# Substitutions in a nanobody against a plasmid maintenance system killer protein

The target is the plasmid maintenance system killer protein of Bifidobacterium bifidum.

Target sequence: MRTRDKELNDFLYGGRYPNDYPAGLERALMRKLQMLKAAHDLKDLRIPPGNRLEPLKGGLAGHWSIRVNKQWRLVFQWDTTEREATDVYFDDYHD

Starting nanobody, numbered sequentially along the chain: QVQLQESGGGLVQAGGSLRLSCTTSGFISDDTEDSWFRQAPGEEREFVGAIISDNGDTDYADSVKGRFTISRDNAKNTFYLQMNSLKTEDTAVYYCAKLDLSLAINFEARKYYWGQGTQVTVSS

Structure prediction before any mutation:
Amino acid sequence: MRTRDKELNDFLYGGRYPNDYPAGLERALMRKLQMLKAAHDLKDLRIPPGNRLEPLKGGLAGHWSIRVNKQWRLVFQWDTTEREATDVYFDDYHD
Amino acid sequence: QVQLQESGGGLVQAGGSLRLSCTTSGFISDDTEDSWFRQAPGEEREFVGAIISDNGDTDYADSVKGRFTISRDNAKNTFYLQMNSLKTEDTAVYYCAKLDLSLAINFEARKYYWGQGTQVTVSS
Repeated sequence: MRTRDKELNDFLYGGRYPNDYPAGLERALMRKLQMLKAAHDLKDLRIPPGNRLEPLKGGLAGHWSIRVNKQWRLVFQWDTTEREATDVYFDDYHD
Repeated sequence: QVQLQESGGGLVQAGGSLRLSCTTSGFISDDTEDSWFRQAPGEEREFVGAIISDNGDTDYADSVKGRFTISRDNAKNTFYLQMNSLKTEDTAVYYCAKLDLSLAINFEARKYYWGQGTQVTVSS
């Protein structure tokens, strides 16, 4: 798995929750990151259904998302050759 | 043995309300995603909504947003689906489910625990 930014990478591997990330999401975000790291196929991410795995459109075509909560998501691309998530970032999302 | 049991289903008029309960006997994990699904005759089981255990946030299918609310009472090992403004298309068998999030990254071992289902019928 490859992240877009150092802050998210440092959280995943170093465990320090960034000060500018929303309060109360540390465990949920870490769990979702570990799922992305462990997945070998996109279908692995369809469970739990609260992930709401979906392809993105428009300027984010070629990207996928899974939810962390009702407002925040992880956005990523999927490398089918290496079987891993790439360009992973934590996104403020309103639906 | 872990068992989930739904209760509170029944017949209700359109526009009415119903509250379903899902009670767990036994122990799964300190950390579960608690979900409701439904299945209408001749259709696939569909996601209704879930509570994410870590932060208490909820997420719902678009078809039920604003009408259905999921809540949890950990002291009673019970979580709920409050269904308001019911429509005839909400008629289905409703299933509760729990996923052990301690196994979330073990894709072969992770397992839903399912209830038996409870019928909800919304009449016009």

All structures and binding outcomes here are computed, not measured.

## 1. D59W, R110L

The mutant carrying D59W and R110L is predicted to roughly match the running best, which is the starting design. Binder Asp59 in CDR2 and Arg110 in CDR3 both trade charge for hydrophobic side chains. Neither design can be placed reliably on the target, so contacts offer no explanation. The substitutions are not kept.

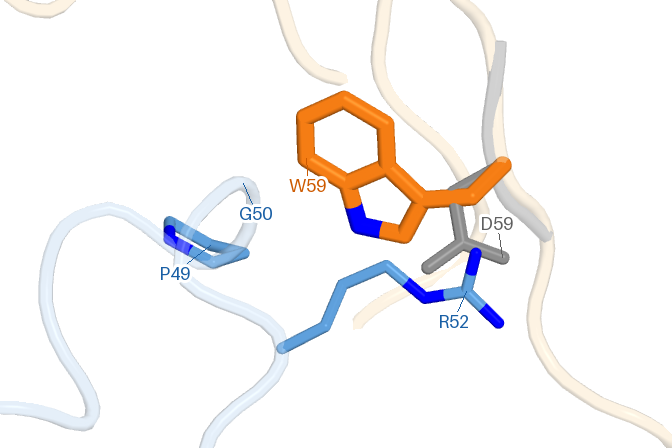
D59W near target Pro49, Gly50 and Arg52, with the old binder overlaid on the new pose (old side chain gray, new orange, target residues blue). In every panel, a dashed line is a polar contact in that particular model; the text counts only contacts that most of the models share.

## 2. I52Y, A104P

For this binder, I52Y with A104P is predicted to hinder binding. Tyrosine adds aromatic bulk to CDR2, and proline restricts the CDR3 backbone. The binding mode is uncertain before and after, so the loss cannot be traced to either. The starting design stays.

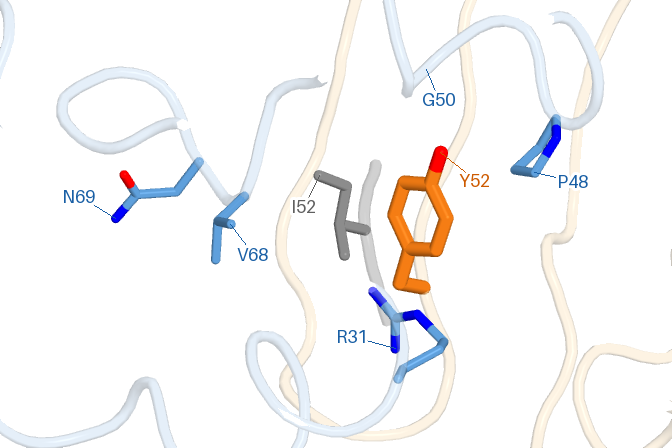
I52Y among target Arg31, Pro48, Gly50 and Asn69.

## 3. I52L, D54A

I52L with D54A gives a predicted loss of affinity. Within CDR2, one substitution moves an aliphatic branch and the other removes a negative charge. There is still no dependable pose to interpret, and both are dropped.

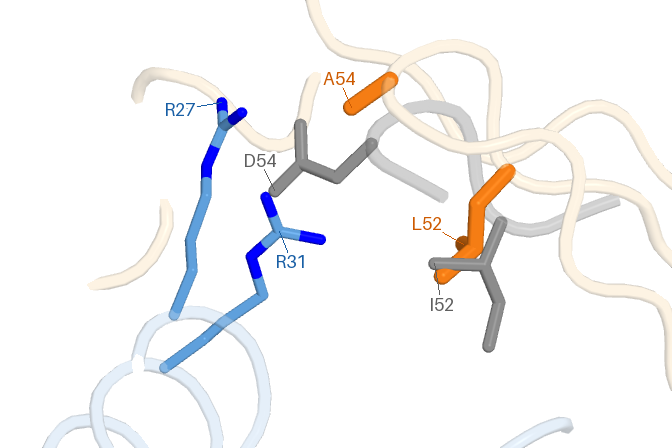
D54A and I52L near target Arg27 and Arg31, with the old binder overlaid on the new pose.

## 4. L99V, L103E

Following L99V and L103E, the target is expected to be bound far better than by the running best. A defined pose emerges, with CDR3 Val99 resting against target Ile47 and Pro48. Binder Glu103 makes no lasting contact.

The shorter valine may fit this hydrophobic loop better, while glutamate may favor a CDR3 shape that turns position 103 toward solvent. Their effects cannot be separated. This mutant becomes the running best.

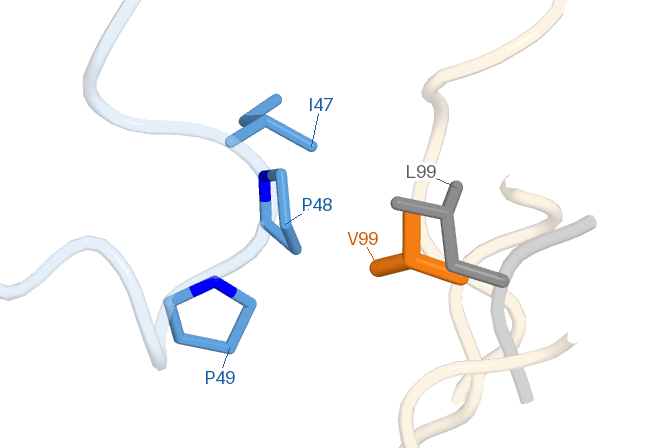
L99V beside target Ile47, Pro48 and Pro49.

## 5. I105W, Y112L

I105W and Y112L render the binder more potent in the prediction. In CDR3, Ile105 lies against target Gln34 and Ala38, whereas Trp105 only grazes them. Binder Tyr112 covers target Ile47 and Pro49, whereas Leu112 just brushes Pro49. These lighter contacts do not explain the gain. Both substitutions carry forward.

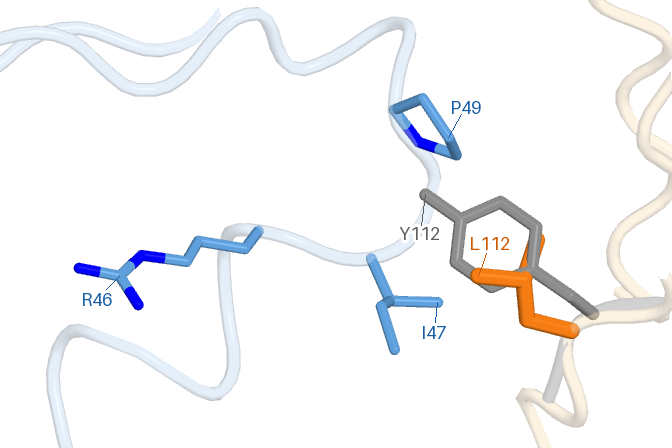
Y112L beside target Arg46, Ile47 and Pro49.

## 6. E33Y, D57E, R110N

The set E33Y, D57E and R110N is predicted to underperform the running best by a wide margin. Before the change, CDR1 Glu33 hydrogen-bonds to the backbone of target Gly50, and CDR2 Asp57 to target Asn69. Binder Arg110 lies along target Met35 and Ile47 and bonds to the backbone of Asp44 and Ile47.

The mutant has no reliable pose. Asparagine is probably too short to replace the arginine, though the other changes may also contribute. None is kept.

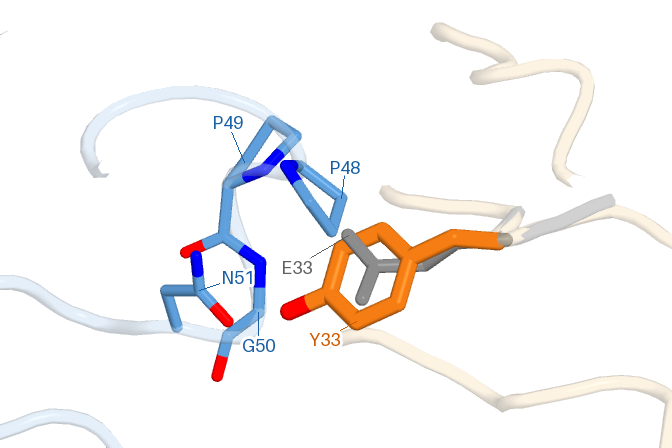
E33Y overlaid on the earlier pose, near target Pro48, Pro49, Gly50 and Asn51.

## 7. D54Y, N55Q, L101H

Together, D54Y, N55Q and L101H greatly hinder modelled binding. Binder Asp54 forms a salt bridge with target Arg27, which Tyr54 replaces with simple packing, and neighboring Gln55 hardly reaches the target. CDR3 His101 keeps leucine's contacts with target Arg31 and Pro48 but is more polar.

The lost charge pair is a plausible cost, even though binder Asp31 now bridges to target Arg27. The running best stands.

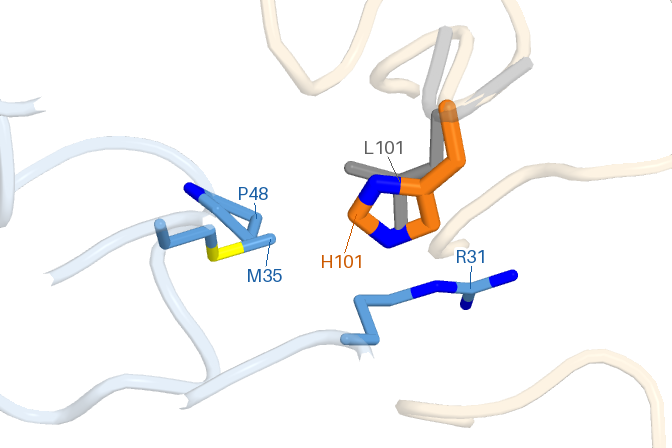
L101H beside target Arg31, Met35 and Pro48.

## 8. I52N, A104D, W105Y

The mutant with I52N, A104D and W105Y shows a loss in predicted affinity. Binder Ile52 sits against target Gly50 and Asn69, and Asn52 gives up both contacts. Binder Asp104 loses alanine's contact with target Arg31, despite bringing a complementary charge.

Binder Tyr105 meets target Gln34 and Ala38 more fully than tryptophan does, apparently too little to offset the lost nonpolar packing. The mutant is set aside.

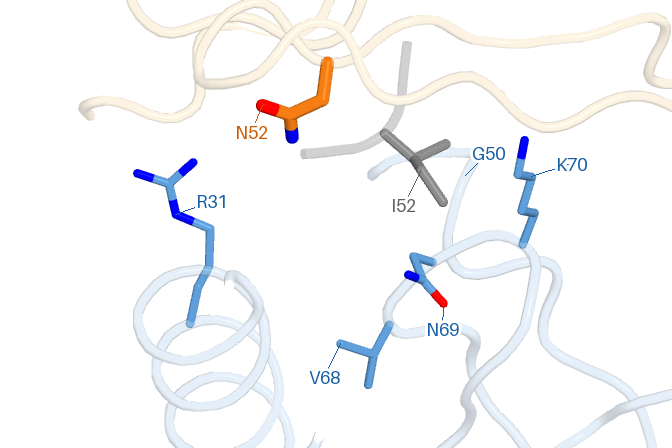
I52N among target Arg31, Gly50, Val68 and Asn69.

## 9. L101I, F107P

After L101I and F107P, the target is expected to be bound about as well as by the running best. Binder Ile101 retains target Arg31 and Pro48, adds Met35, and hydrogen-bonds to that arginine through its own backbone. In CDR3, Pro107 keeps phenylalanine's contact with target Asp44 but loses Ile47. A gain and a loss may cancel, or both may be minor. Neither substitution is adopted here.

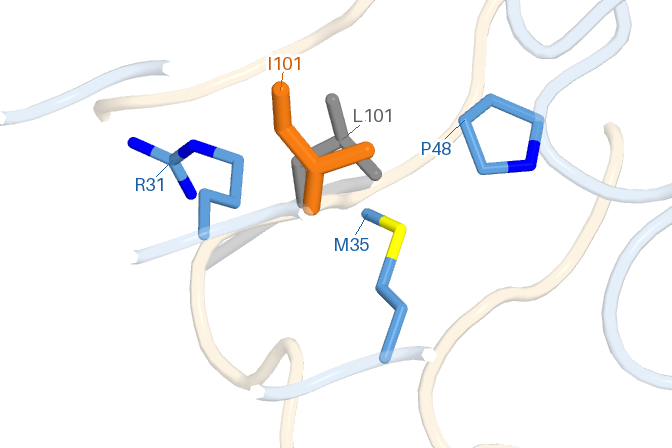
L101I beside target Arg31, Met35 and Pro48.

## 10. D57R, R110K

D57R and R110K leave the binder with far lower predicted potency. Binder Arg57 abandons aspartate's hydrogen bond to target Asn69 for contacts with the target's Gly24 backbone and Leu25. Binder Lys110 holds none of arginine's contacts.

Positive charge alone therefore seems insufficient at 110, probably because lysine lacks the broad guanidinium group that can span backbone carbonyls. Arg57 may share the blame, and both are discarded.

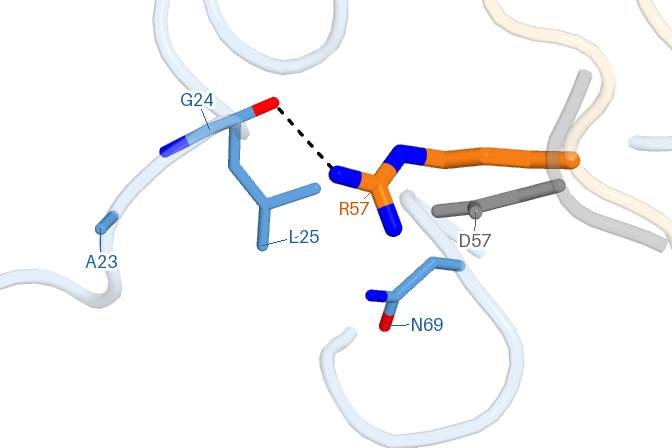
D57R near target Ala23, Gly24, Leu25 and Asn69.

## 11. V99L, W105G, R110L

The combination V99L, W105G and R110L falls far below the running best in predicted binding. Binder Leu99 still meets target Ile47 and Pro48, and Gly105 gives up only marginal contacts. Binder Leu110 merely skims target Met35, and its side chain cannot hydrogen-bond to the backbone of target Asp44 and Ile47.

Binder Leu101 also slips off target Pro48. Losing the arginine is the likeliest cause, although it is not isolated. Nothing carries forward.

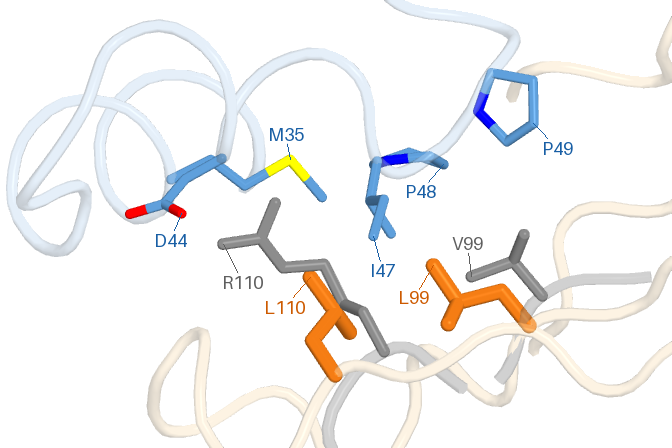
R110L and V99L near target Met35, Asp44, Ile47 and Pro48.

## 12. V99M, F107K

V99M with F107K is computed to hinder binding. Binder Met99 touches target Ile47 and Pro48, as valine does. Binder Lys107 gains a salt bridge to target Asp44, and binder Asp57 gains one to target Arg67.

However, binder residues 107 and 110 both stop packing against target Ile47, and binder Ile52 leaves target Asn69. The new charge pairs seem not to repay the lost packing. The running best is unchanged.

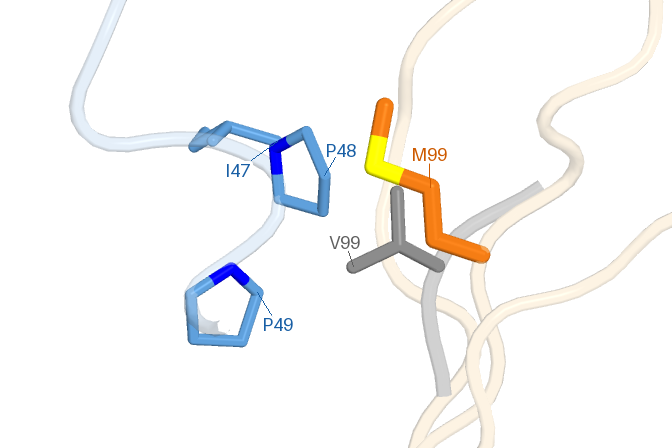
V99M beside target Ile47, Pro48 and Pro49.

## 13. I52L, L101I, A104P

I52L, L101I and A104P bring a predicted gain in affinity. Binder Leu52 preserves the contacts with target Gly50 and Asn69. Binder Ile101 adds target Met35, and Pro104 extends alanine's contact with target Arg31 to Gln34 and Met35. Elsewhere, binder Asp31 pairs with target Arg27, and binder Leu112 settles onto target Pro49.

Fuller coverage of the target helix may account for the gain. Each substitution has already appeared in a mutant that was no better, so accompanying changes and an established pose probably matter. All three join the running best.

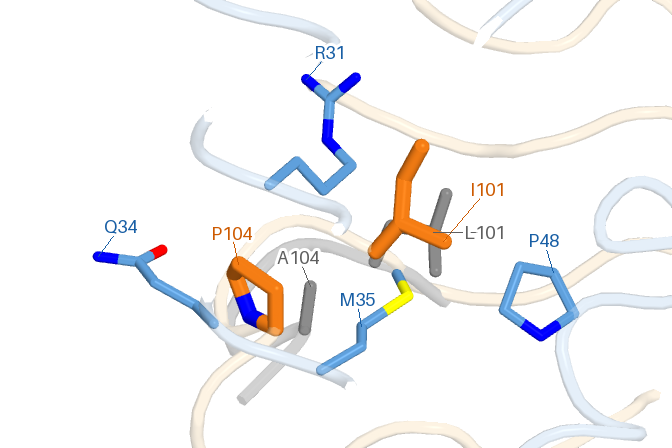
L101I and A104P beside target Arg31, Gln34, Met35 and Pro48.

## 14. E33F, R110I

Following E33F and R110I, the target is expected to be bound far worse than by the running best. Binder Glu33 and Arg110 both pack against the target and hydrogen-bond to its backbone, the first at Gly50 and the second at Asp44 and Ile47. Hydrophobic side chains cannot supply those bonds, which may be why the pose becomes uncertain. Both substitutions are dropped.

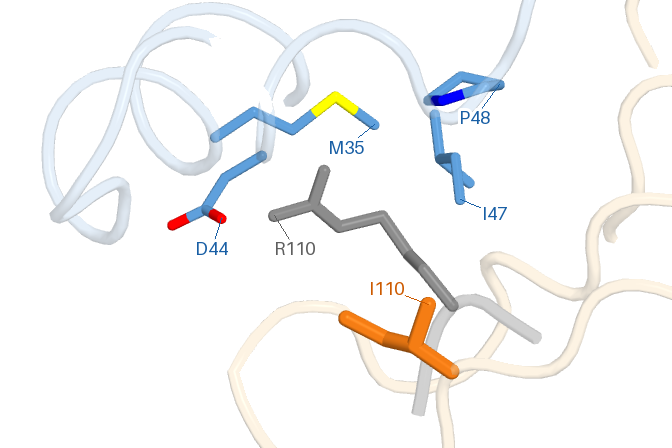
R110I overlaid on the earlier pose, near target Met35, Asp44, Ile47 and Pro48.

## 15. D31N, S35A, D57R

D31N, S35A and D57R render the modelled binder far less potent. In CDR1, Asn31 loses aspartate's salt bridges to target Arg27 and Arg31, while Ala35, like serine, only brushes target Pro49. Binder Arg57 leans on target Leu25, and binder Asp54 loses its bridge to target Arg27.

Removing acids and adding a positive charge likely suits this arginine-rich surface poorly. The running best stays.

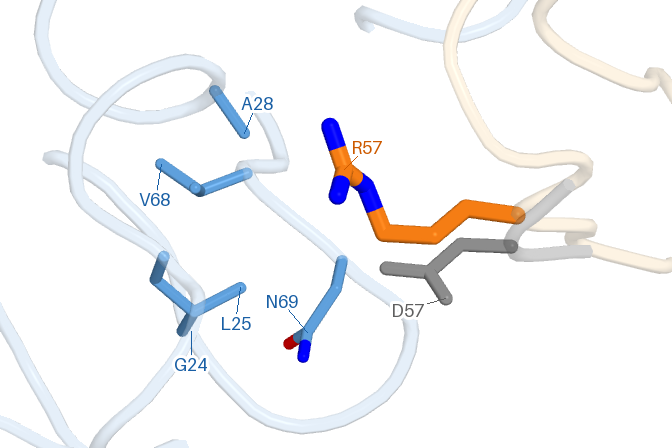
D57R among target Gly24, Leu25, Ala28 and Asn69.

## 16. S53D, D59E

The pair S53D and D59E roughly matches the running best in predicted binding. CDR2 Asp53 turns serine's faint contact with target Arg31 into a salt bridge, but binder Asp31 loses its bridge to target Arg27. Binder Glu59 keeps the bridges to target Arg52 and Arg67 and packs against them instead of Lys70. The extra acid seems mainly to redistribute charge pairs. Neither substitution is kept.

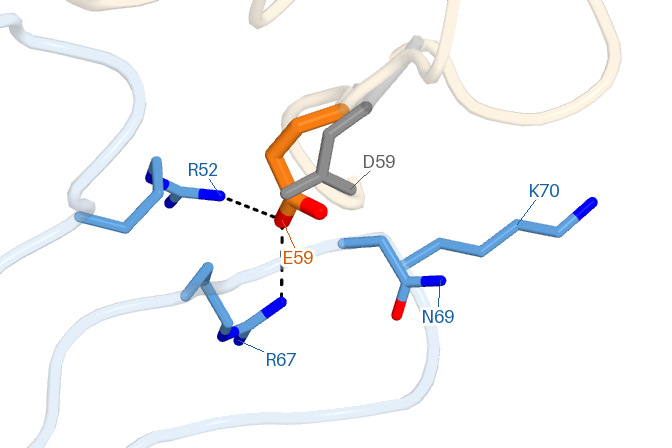
D59E near target Arg52, Arg67, Asn69 and Lys70.

## 17. P104L, W105T, F107N

For this binder, P104L, W105T and F107N are predicted to hinder binding. Binder Leu104 exchanges target Gln34 for Pro48, Thr105 takes up contact with target Gln34, and Asn107 adds a hydrogen bond to target Asp44. Meanwhile, binder Ile101 loses target Met35. Removing proline may loosen CDR3, though any of the three could contribute. The mutant is not retained.

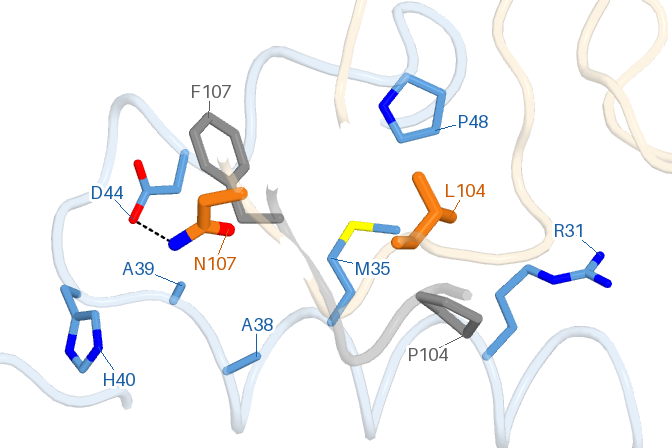
P104L and F107N near target Arg31, Met35, Asp44 and Pro48.

## The overall best and what the target wants

Mutant 13 is the overall best, with a confidently modelled interface and far better predicted binding than the start. It carries I52L, L99V, L101I, L103E, A104P, I105W and Y112L.

Final sequence: QVQLQESGGGLVQAGGSLRLSCTTSGFISDDTEDSWFRQAPGEEREFVGAILSDNGDTDYADSVKGRFTISRDNAKNTFYLQMNSLKTEDTAVYYCAKVDISEPWNFEARKLYWGQGTQVTVSS

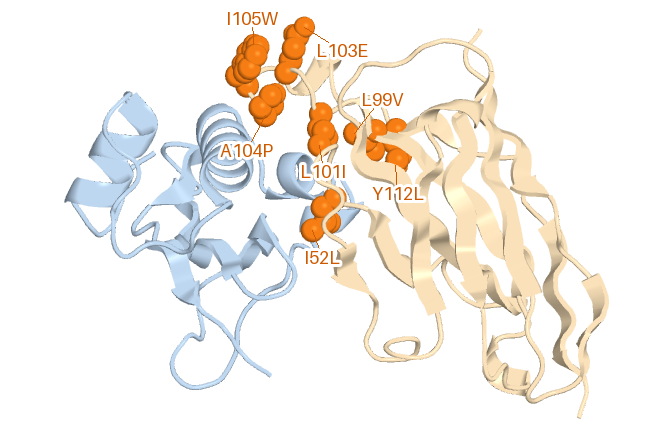
The whole final complex, with the target pale blue, the binder pale orange and side chains that differ from the start as orange spheres.

The predictions favor nonpolar coverage of the target's Ile47–Gly50 loop and Arg31–Met35 helix. Binder Val99, Ile101 and Pro104 provide compact packing there, joined by Leu52, Leu112 and framework Phe37 and Phe47. They also favor side chains that hydrogen-bond to the target backbone, namely arginine at binder position 110 and glutamate at 33. Around this core, acids at binder positions 31 and 54 meet target Arg27, with the former also reaching target Arg31. Either aspartate or glutamate at binder position 59 pairs with target Arg52 and Arg67.

Because every mutant combines substitutions, preferences at single positions remain inferences. The predictions argue against replacing binder Arg110, even with lysine, and against aromatics at 33, arginine at 57 or neutralizing the acids at 31 and 54. They also disfavor polar replacements at 52, 101, 104 and 107: a new salt bridge or hydrogen bond does not appear to help when nonpolar packing is lost with it.